The binder covers a mixed surface on the CHRD domain-containing protein of Gemmatimonas aurantiaca: the exposed edge of a strand, a run of short helical turns, and a neighboring patch of aromatic side chains and loops. An 82-residue minibinder meets this surface mainly with two helices and a strand. All structures and binding effects described here come from computation rather than measurement.

Target sequence: MLNHRIHGVLTATLLIVSGMTPGALAAQSWSGTLTGQEAIPANESAGAAHAIMTMADSSLAVQFTWQDMPSATICLWNGPPTTQSAFADAVMCFADWTEQRRVTDGTQRMHVNLNKLSSYSPSFVRKHQNSLPAVREAFAKVLAGGDAYIGMAIQQLPAGISIGTRLKPMSDW

Starting binder sequence: DDDDDDDEDLDEDDKEYLKKLSEYFEEVDELEELLEENPDDPELAKPLQKKKYILDYRQFQIHFMFIFGDGNIDIEFEPLPN

The two are predicted to dock like this:
Amino acid sequence: MLNHRIHGVLTATLLIVSGMTPGALAAQSWSGTLTGQEAIPANESAGAAHAIMTMADSSLAVQFTWQDMPSATICLWNGPPTTQSAFADAVMCFADWTEQRRVTDGTQRMHVNLNKLSSYSPSFVRKHQNSLPAVREAFAKVLAGGDAYIGMAIQQLPAGISIGTRLKPMSDW
Amino acid sequence: DDDDDDDEDLDEDDKEYLKKLSEYFEEVDELEELLEENPDDPELAKPLQKKKYILDYRQFQIHFMFIFGDGNIDIEFEPLPN
């Protein structure tokens, strides 16, 4: 039997420099499973969630599925927050519904309008000169940079994340 | 002078948001000046640092006040059956 498979894959990868003529790019997606063990710092909090985020030109679609959820204020950061900066460093916070509901399991789908300054946290807006174009560009870099962190922020001293994880790109090879 | 690009099509909610942020950050900036003027006095610095932490948290409250306004976020909720 011949052993000729194999290295044809290498040539295919060489052709993939397709970004040279960018037409409309497909929406890009990220996902993560939020637990206490995946949080930074890791902890023993109960509850779990799964998040899928899809960014298009002017919208962010978020699907959030949870189990045994405590009170939830869900935010996105550029990298995991530190104890001193959890409140100051958030990029966007977009779920306060579970504090007002006692639903332990469910799914929520959200569509965030990225063309509004009030979709972004105050510190993020100020960091980018109160400029919607600058804020939009910076937000895309948060997701594309590979360090985006999603978590459940709580009001405590020191500030903490009870469940959370780094978002990872969803490959579509 | 003929460049009105800074007009950027902000709607009324975003204009109100920026007004709230301006008021908020004026308070934050004043506090940070006090912290810079008294960096070596722990009896003055410690209460100011605590106030800074509380102000940092208050930006979540401002954010939530506006993100659930018109058009920022559309939510579809589907609880799982028990």
């Amino acid at each position: 039997m011949l052993n000729h498979r194999i290295h044809g894959v290498l040539t295919a990868t060489l052709l993939i420099v397709s970004g040279m003529t960018p037409g409309a790019l497909a929406a890009q997606s990220w996902s993560g499973t939020l637990t206490g063990q995946e949080a930074i710092p890791a902890n023993e909090s109960a509850g779990a969630a799964h998040a899928i985020m899809t960014m298009a030109d002017s919208s962010l679609a978020v699907q959030f599925t949870w189990q045994d959820m405590p009170s939830a204020t869900i935010c996105l950061w550029n990298g995991p927050p530190t104890t001193q900066s959890a409140f100051a460093d958030a990029v966007m916070c977009f779920a306060d519904w579970t504090e007002q509901r006692r639903v332990t399991d469910g799914t929520q789908r959200m569509h965030v309008n990225l063309n509004k300054l009030s979709s972004y946290s105050p510190s993020f807006v100020r960091k980018h000169q109160n400029s919607l174009p600058a804020v939009r560009e910076a937000f895309a870099k948060v997701l594309a940079g590979g360090d985006a962190y999603i978590g459940m922020a709580i009001q405590q001293l020191p500030a903490g994340i009870s469940i959370g994880t780094r978002l990872k790109p969803m490959s579509d090879w | 002078d003929d460049d009105d690009d800074d007009d950027e099509d902000l709607d009324e909610d975003d204009k109100e948001y920026l007004k709230k942020l301006s008021e908020y950050f004026e308070e934050v900036d004043e506090l940070e000046e006090l912290l810079e003027e008294n960096p070596d006095d722990p009896e003055l610095a410690k209460p100011l640092q605590k106030k800074k932490y509380i102000l940092d948290y208050r930006q979540f409250q401002i954010h939530f006040m506006f993100i659930f306004g018109d058009g920022n976020i559309d939510i579809e909720f589907e609880p799982l059956p028990n």

The binder's second helix lies along target residues Lys116 to Arg126, its third helix crosses the target's Phe87 and Cys93, and its strand pairs with target residues Thr107 to Asn113. Each mutant is made from the running best, initially the starting design, and compared with it.

With glutamine in place of Ile67 and tyrosine in place of Ile73, predicted affinity for the target is maintained. Gln67, in the third helix, keeps the contact with the target's Phe94 and adds hydrogen bonds to the backbone of Cys93 and Ala95. Tyr73, on the strand, keeps the target's Val112 but gives up Phe94 and Met110. Polar gains may offset lost packing. The running best stands.

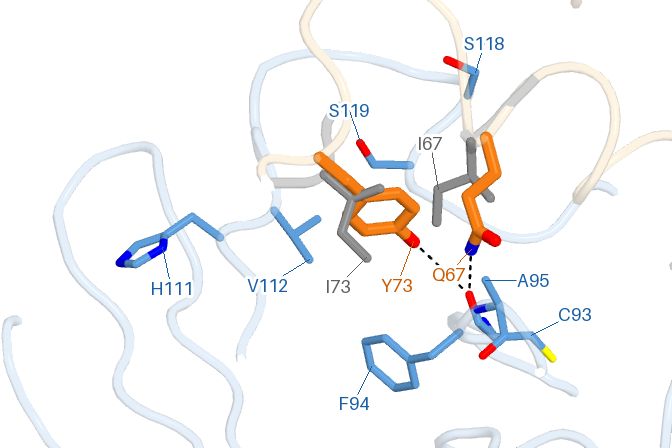
Tyrosine replacing Ile73 and glutamine replacing Ile67 near target Cys93, Phe94 and Val112, with old side chains gray, new ones orange and target residues blue. Each close-up shows one of several predicted models, with close polar atoms joined by dashes; the text follows the consensus of the predictions, so the two can differ.

Valine in place of Ile73, with leucine in place of Phe77, makes the modelled interaction neither stronger nor weaker. Each smaller strand residue sheds a target partner: Val73 loses Phe94 but holds Met110 and Val112, while Leu77 loses Val103 but holds Trp66. Modest trimming seems tolerated when both stay nonpolar. Neither mutation is kept.

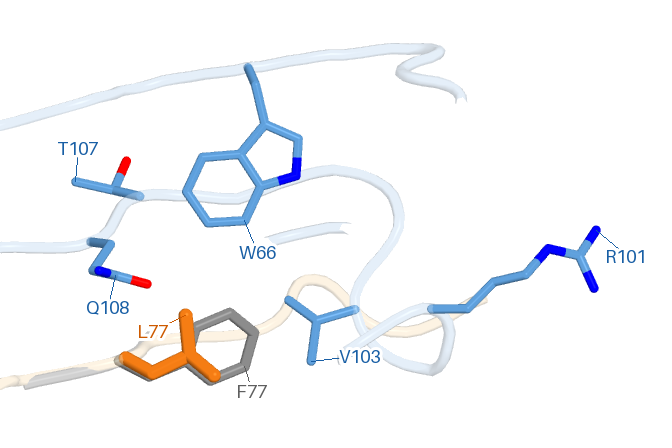
Leucine replacing Phe77 near target Trp66 and Val103.

For glutamate in place of Asp29 and isoleucine in place of Gln59, computed affinity is far lower. Glu29 preserves the salt bridge to the target's Arg126. Ile59, in the third helix, still touches the target's Pro122, but cannot form glutamine's hydrogen bonds to the backbone and side chain of Ser123. That loss is the likelier cause, and the pair is dropped.

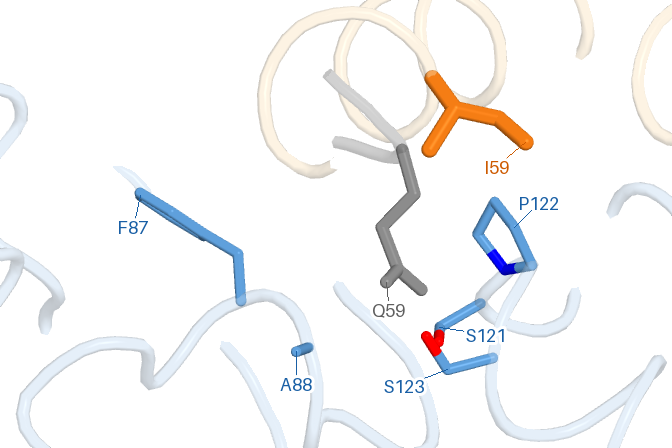
Isoleucine replacing Gln59 near target Pro122 and Ser123.

Leucine in place of Tyr57, together with tyrosine in place of Phe68, is predicted to benefit binding. Both lie in the third helix. Leu57 surrenders packing against the target's Phe87 and a hydrogen bond to Gln155, and only grazes the loop beyond. Tyr68 trades contact with the target's Asp96 for Trp97 and a hydrogen bond to the Ala95 backbone. That bond may help, though the mutations' shares cannot be separated. This mutant becomes the running best.

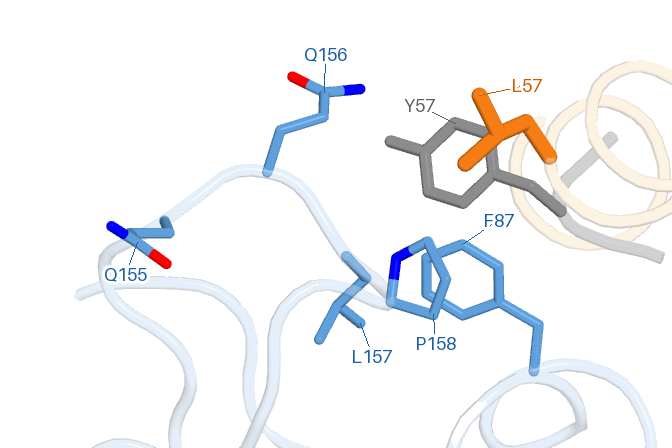
Leucine replacing Tyr57 near target Phe87, Gln155 and Leu157.

The mutant with leucine in place of Asp56 and lysine in place of Phe77 is expected to be a weaker binder. Leu56 reaches the target's Ala88, where aspartate had no lasting contact. Lys77, however, abandons the target's Trp66 and Val103, and the adjacent Glu78 loses its backbone pairing with target Thr107. A charged side chain probably suits this nonpolar patch poorly. The mutant is set aside.

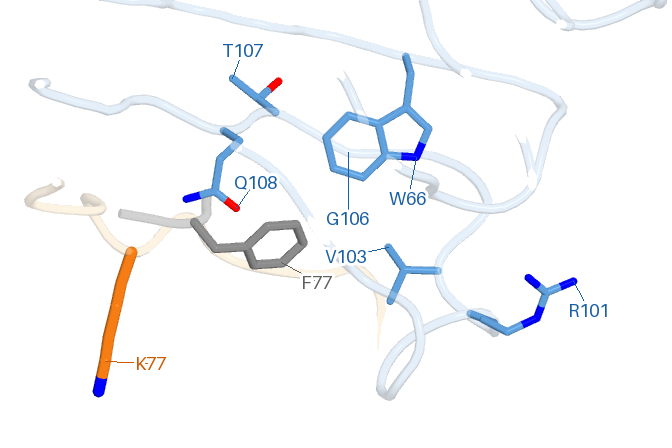
Lysine replacing Phe77 near target Trp66, Val103 and Thr107.

As for tyrosine in place of Asp56 and histidine in place of Phe60, the binder ends up binding worse in the model. Tyr56 gains the target's Ser85 and Ala88. His60, midway along the third helix, retains the target's Phe87 but loses Cys93 and Leu157. Thinner packing there could outweigh the gain, although either mutation may be responsible. Neither is retained.

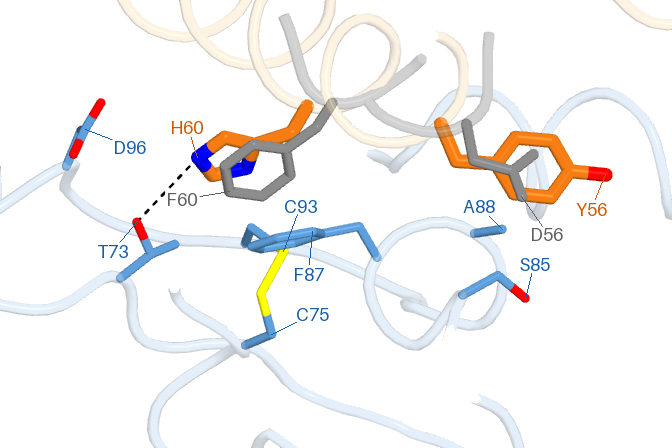
Histidine replacing Phe60 and tyrosine replacing Asp56 near target Ser85, Phe87 and Ala88.

With histidine in place of Phe60 and serine in place of Phe66, predicted affinity decreases. His60 touches the target's Thr73 and Phe87, again without Cys93 or Leu157, and the binder's Phe64 also parts from Cys93. Little Ser66 hardly reaches the target's Ser118, against which phenylalanine rested. The third helix appears less snugly seated, and the running best is unchanged.

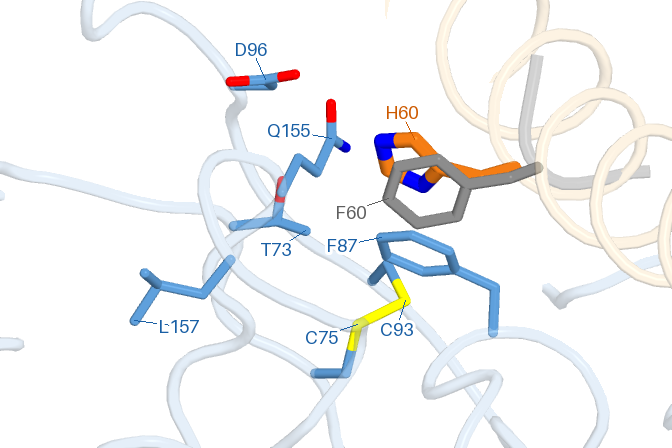
Histidine replacing Phe60 near target Thr73, Phe87 and Cys93.

Glutamate in place of Asp14, with arginine in place of Gln49, makes the predicted interaction far weaker. No reliable bound arrangement emerges, so new contacts cannot be read. Gln49 had no persistent partner, whereas Asp14, in the second helix, lay against the target's Lys116 and hydrogen-bonded to Leu117 and Ser118. Disturbing that close fit is a plausible but unproven cause. Both mutations are discarded.

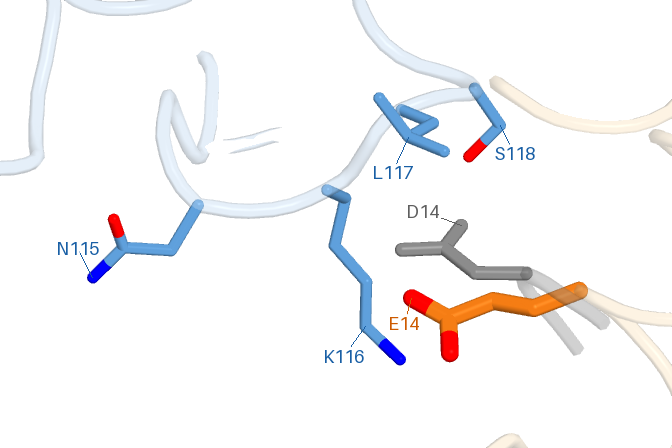
Glutamate replacing Asp14 near target Lys116, Leu117 and Ser118.

For tyrosine in place of His63 and histidine in place of Leu80, computed affinity is lower. Tyr63 keeps most of histidine's target partners and adds a backbone hydrogen bond at Ser119, but loses Met92. Nearby, the binder's Phe60, Phe66 and Ile67 each lose a contact, suggesting that the larger ring unsettles the third helix. His80, in the terminal loop, adds the target's Gly106 to Asp105. The pair is not adopted.

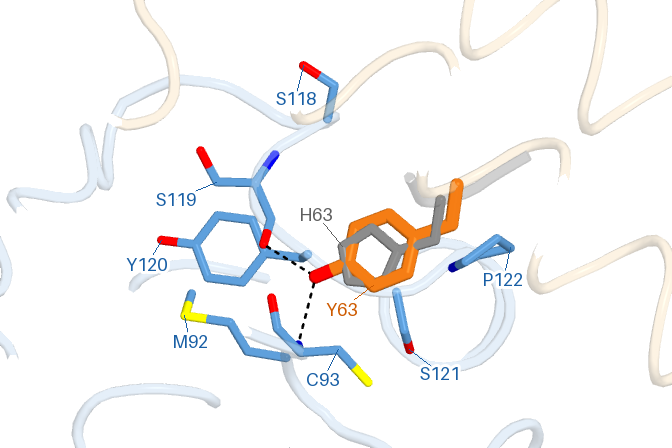
Tyrosine replacing His63 near target Met92, Cys93 and Ser119.

Tyrosine in place of both Gln59 and Glu76 is predicted to be highly detrimental to binding. Tyr76 preserves the strand's backbone pairing and adds packing against the target's Arg109 and His111. Tyr59 finds new hydrogen bonds to the target's Phe87 backbone and Ser121, but forfeits those to Ser123. New bonds apparently do not make up for the old, and the running best remains.

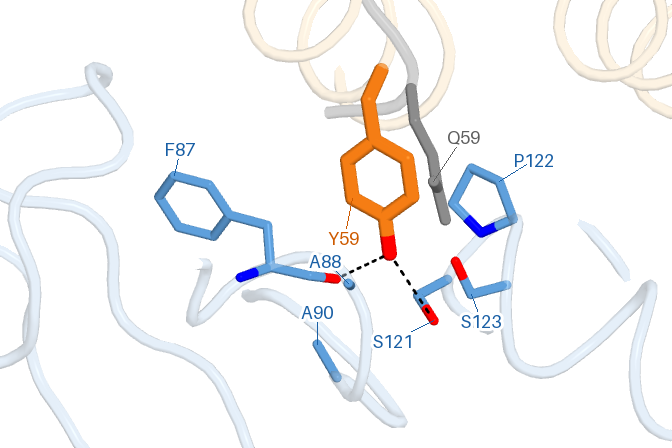
Tyrosine replacing Gln59 near target Phe87, Ser121 and Ser123.

The mutant with histidine in place of Phe60 and isoleucine in place of Phe64 is expected to be a stronger binder. Ile64 withdraws from the target's Thr73 and only brushes Cys93 and Phe94. His60 loses the target's Leu157 but now lies against Thr73, Phe87, Cys93 and Gln155. Since histidine accompanied weaker predictions beside Phe64, shrinking this neighbor one helical turn away may give it room to settle. Both mutations pass into the new running best.

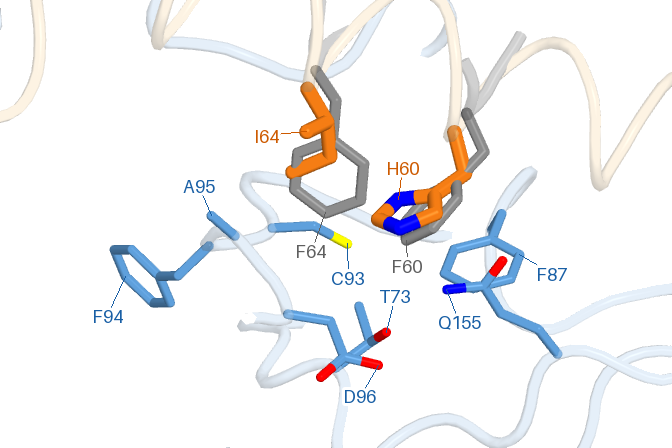
Histidine replacing Phe60 and isoleucine replacing Phe64 near target Thr73, Phe87 and Cys93.

As for glutamate in place of Asp14 and tyrosine in place of Asp56, the binder ends up binding much worse in the model, with no dependable placement on the target. In the running best, Asp56 now hydrogen-bonds to the target backbone at Phe87 and Ala88, as Asp14 does at Leu117 and Ser118. Both mutations thus alter a short carboxylate fitted against backbone, and either could be at fault. Neither is kept.

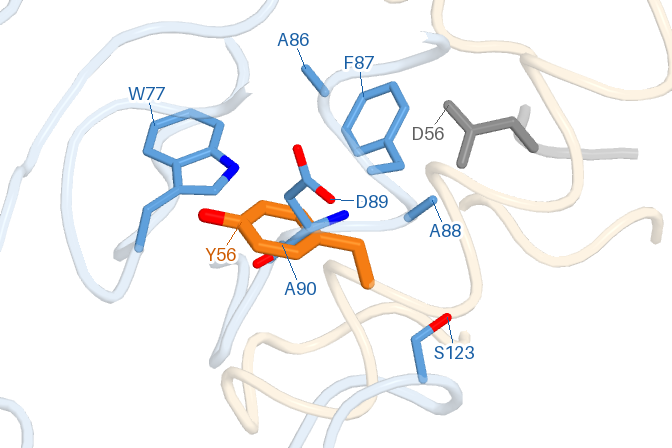
Tyrosine replacing Asp56 near target Phe87 and Ala88, with the mutant overlaid on the earlier design's pose.

With glutamate in place of Asp14 and serine in place of Leu21, predicted affinity decreases sharply. Here Glu14 keeps aspartate's contacts and adds a hydrogen bond to the target's Ser118, so its contacts do not explain the drop. Ser21, further along the second helix, loses the target's Val125 and scarcely meets Pro122. Removing leucine's nonpolar cover may well contribute. The mutant is dropped.

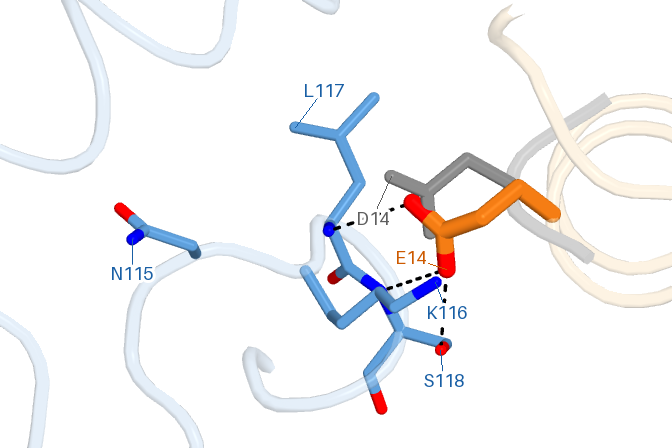
Glutamate replacing Asp14 beside target Lys116, Leu117 and Ser118.

Methionine in place of His63, with lysine in place of Phe66, makes the modelled interaction far weaker. Lys66 rests against the target's Ser118. Met63 gains the target's Phe87 but loses Met92, Tyr120 and the hydrogen bond to the Ser119 backbone, and the binder moves on the target. Histidine's compact polar ring may fix the helix as a flexible thioether cannot. The running best holds.

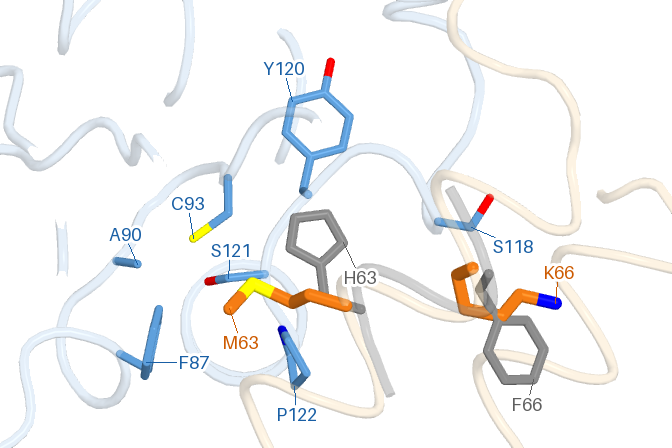
Methionine replacing His63 and lysine replacing Phe66 near target Cys93, Ser118 and Tyr120.

For histidine in place of Tyr53 and alanine in place of Glu78, computed affinity is similar. His53, in the third helix, keeps the target's Pro158 but loses Gln84. Ala78 gives up the salt bridge to the target's Arg109 while retaining backbone pairing with Thr107, suggesting that the bridge contributes little. Neither is carried forward.

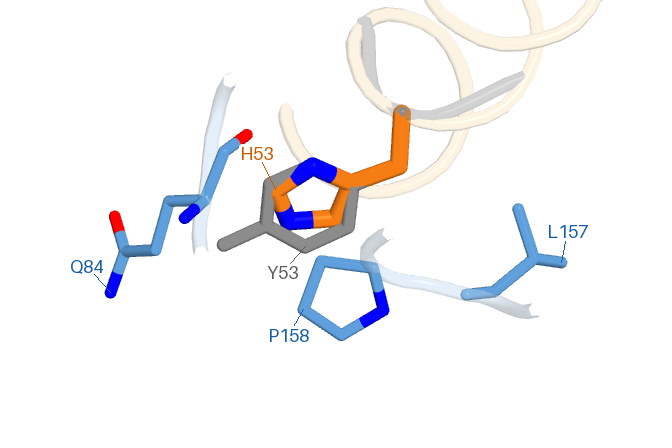
Histidine replacing Tyr53 near target Gln84 and Pro158.

Serine in place of Asp14, together with tyrosine in place of Ile64, is predicted to be very detrimental to binding. Ser14 still bonds to the target's Leu117 backbone but loses Lys116 and Ser118, and carries no charge to complement the lysine. Tyr64 touches the target's Ala95, while the binder's His60 loses Gln155. Both a weakened anchor and renewed crowding are possible. The pair is set aside.

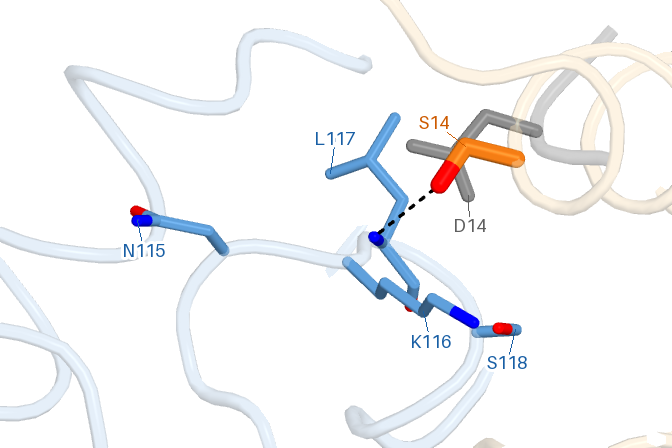
Serine replacing Asp14 near target Lys116, Leu117 and Ser118.

The mutant with phenylalanine in place of both Tyr17 and Leu18 is expected to be a far weaker binder, and its position on the target is unresolved. Both original second-helix residues lay against the target's Leu117, and Tyr17 hydrogen-bonded to the Tyr120 backbone. Removing that hydroxyl or adding bulk next door might spoil the fit, but no new contacts are available to decide. Neither is retained.

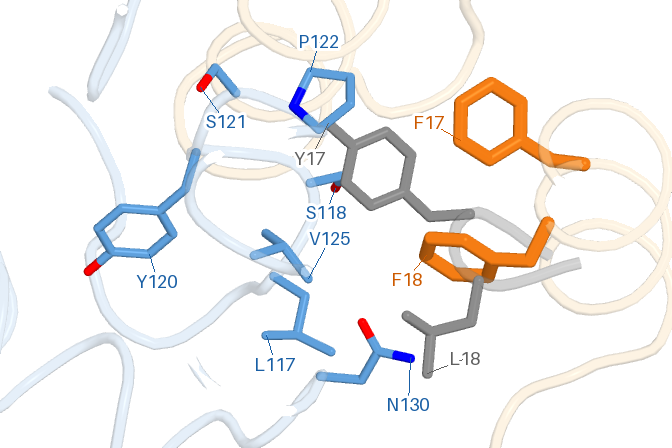
Phenylalanines replacing Tyr17 and Leu18 near target Leu117 and Tyr120, with the mutant overlaid on the earlier design's pose.

As for leucine in place of both Gln59 and Glu76, the binder ends up binding much worse in the model. Leu59 keeps the target's Pro122 but loses the hydrogen bonds to Ser123, and Leu76 loses backbone pairing with the target's Arg109. Every replacement of Gln59 has broken the Ser123 bonds and fared far worse, whatever its companion, which suggests that they matter. This mutant is also dropped.

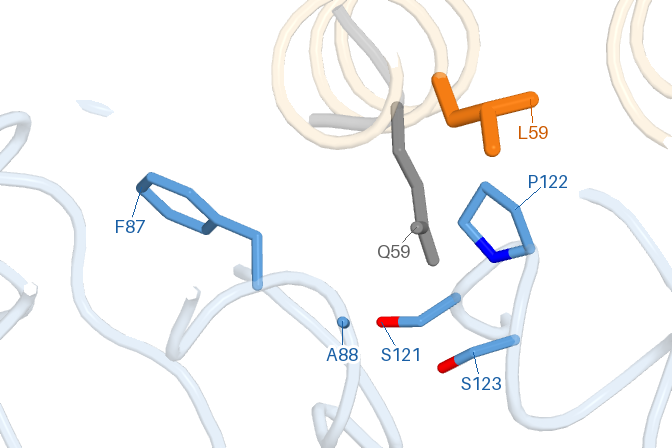
Leucine replacing Gln59 near target Pro122 and Ser123.

The best design overall carries leucine in place of Tyr57, histidine in place of Phe60, isoleucine in place of Phe64 and tyrosine in place of Phe68. It is predicted to bind better than the start, with a confidently modelled interface.

Final binder sequence: DDDDDDDEDLDEDDKEYLKKLSEYFEEVDELEELLEENPDDPELAKPLQKKKYILDLRQHQIHIMFIYGDGNIDIEFEPLPN

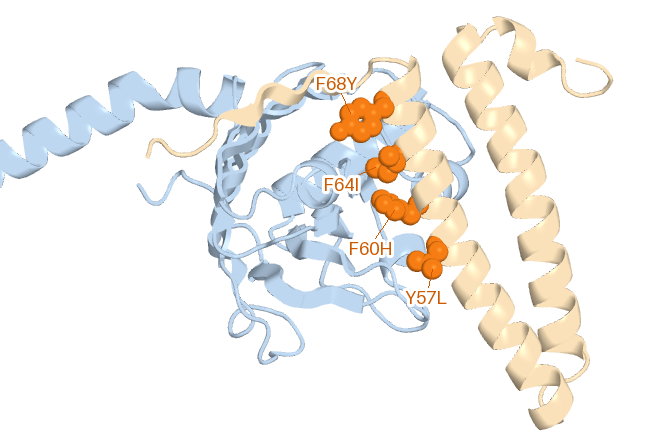
The whole final complex, with the target pale blue, the binder pale orange and side chains that differ from the start as orange spheres.

The predictions favor a binder that meets the target's stretch from Lys116 to Arg126 with closely fitted polar groups and nonpolar cover. Because mutations came in pairs, each preference is an inference. The clearest is glutamine at binder position 59, bonding to the target's Ser123. Aspartate at 14, tyrosine at 17 and histidine at 63 satisfy target backbone along the same stretch, while leucines at 18 and 21 cover the target's Leu117, Pro122 and Val125.

Around the target's Phe87, the predictions favor aspartate at binder position 56, and histidine at 60 provided it comes with the smaller isoleucine at 64. Leucine at 57 and tyrosine at 68 are likewise favored as a pair. Along the strand, they favor intact backbone pairing and a nonpolar residue at 77 against the target's Trp66, with some latitude at 73 and 78. They disfavor nonpolar or aromatic replacements at 56, 59 and 63, lysine at 77, serine at 21, and lengthening or neutralizing Asp14.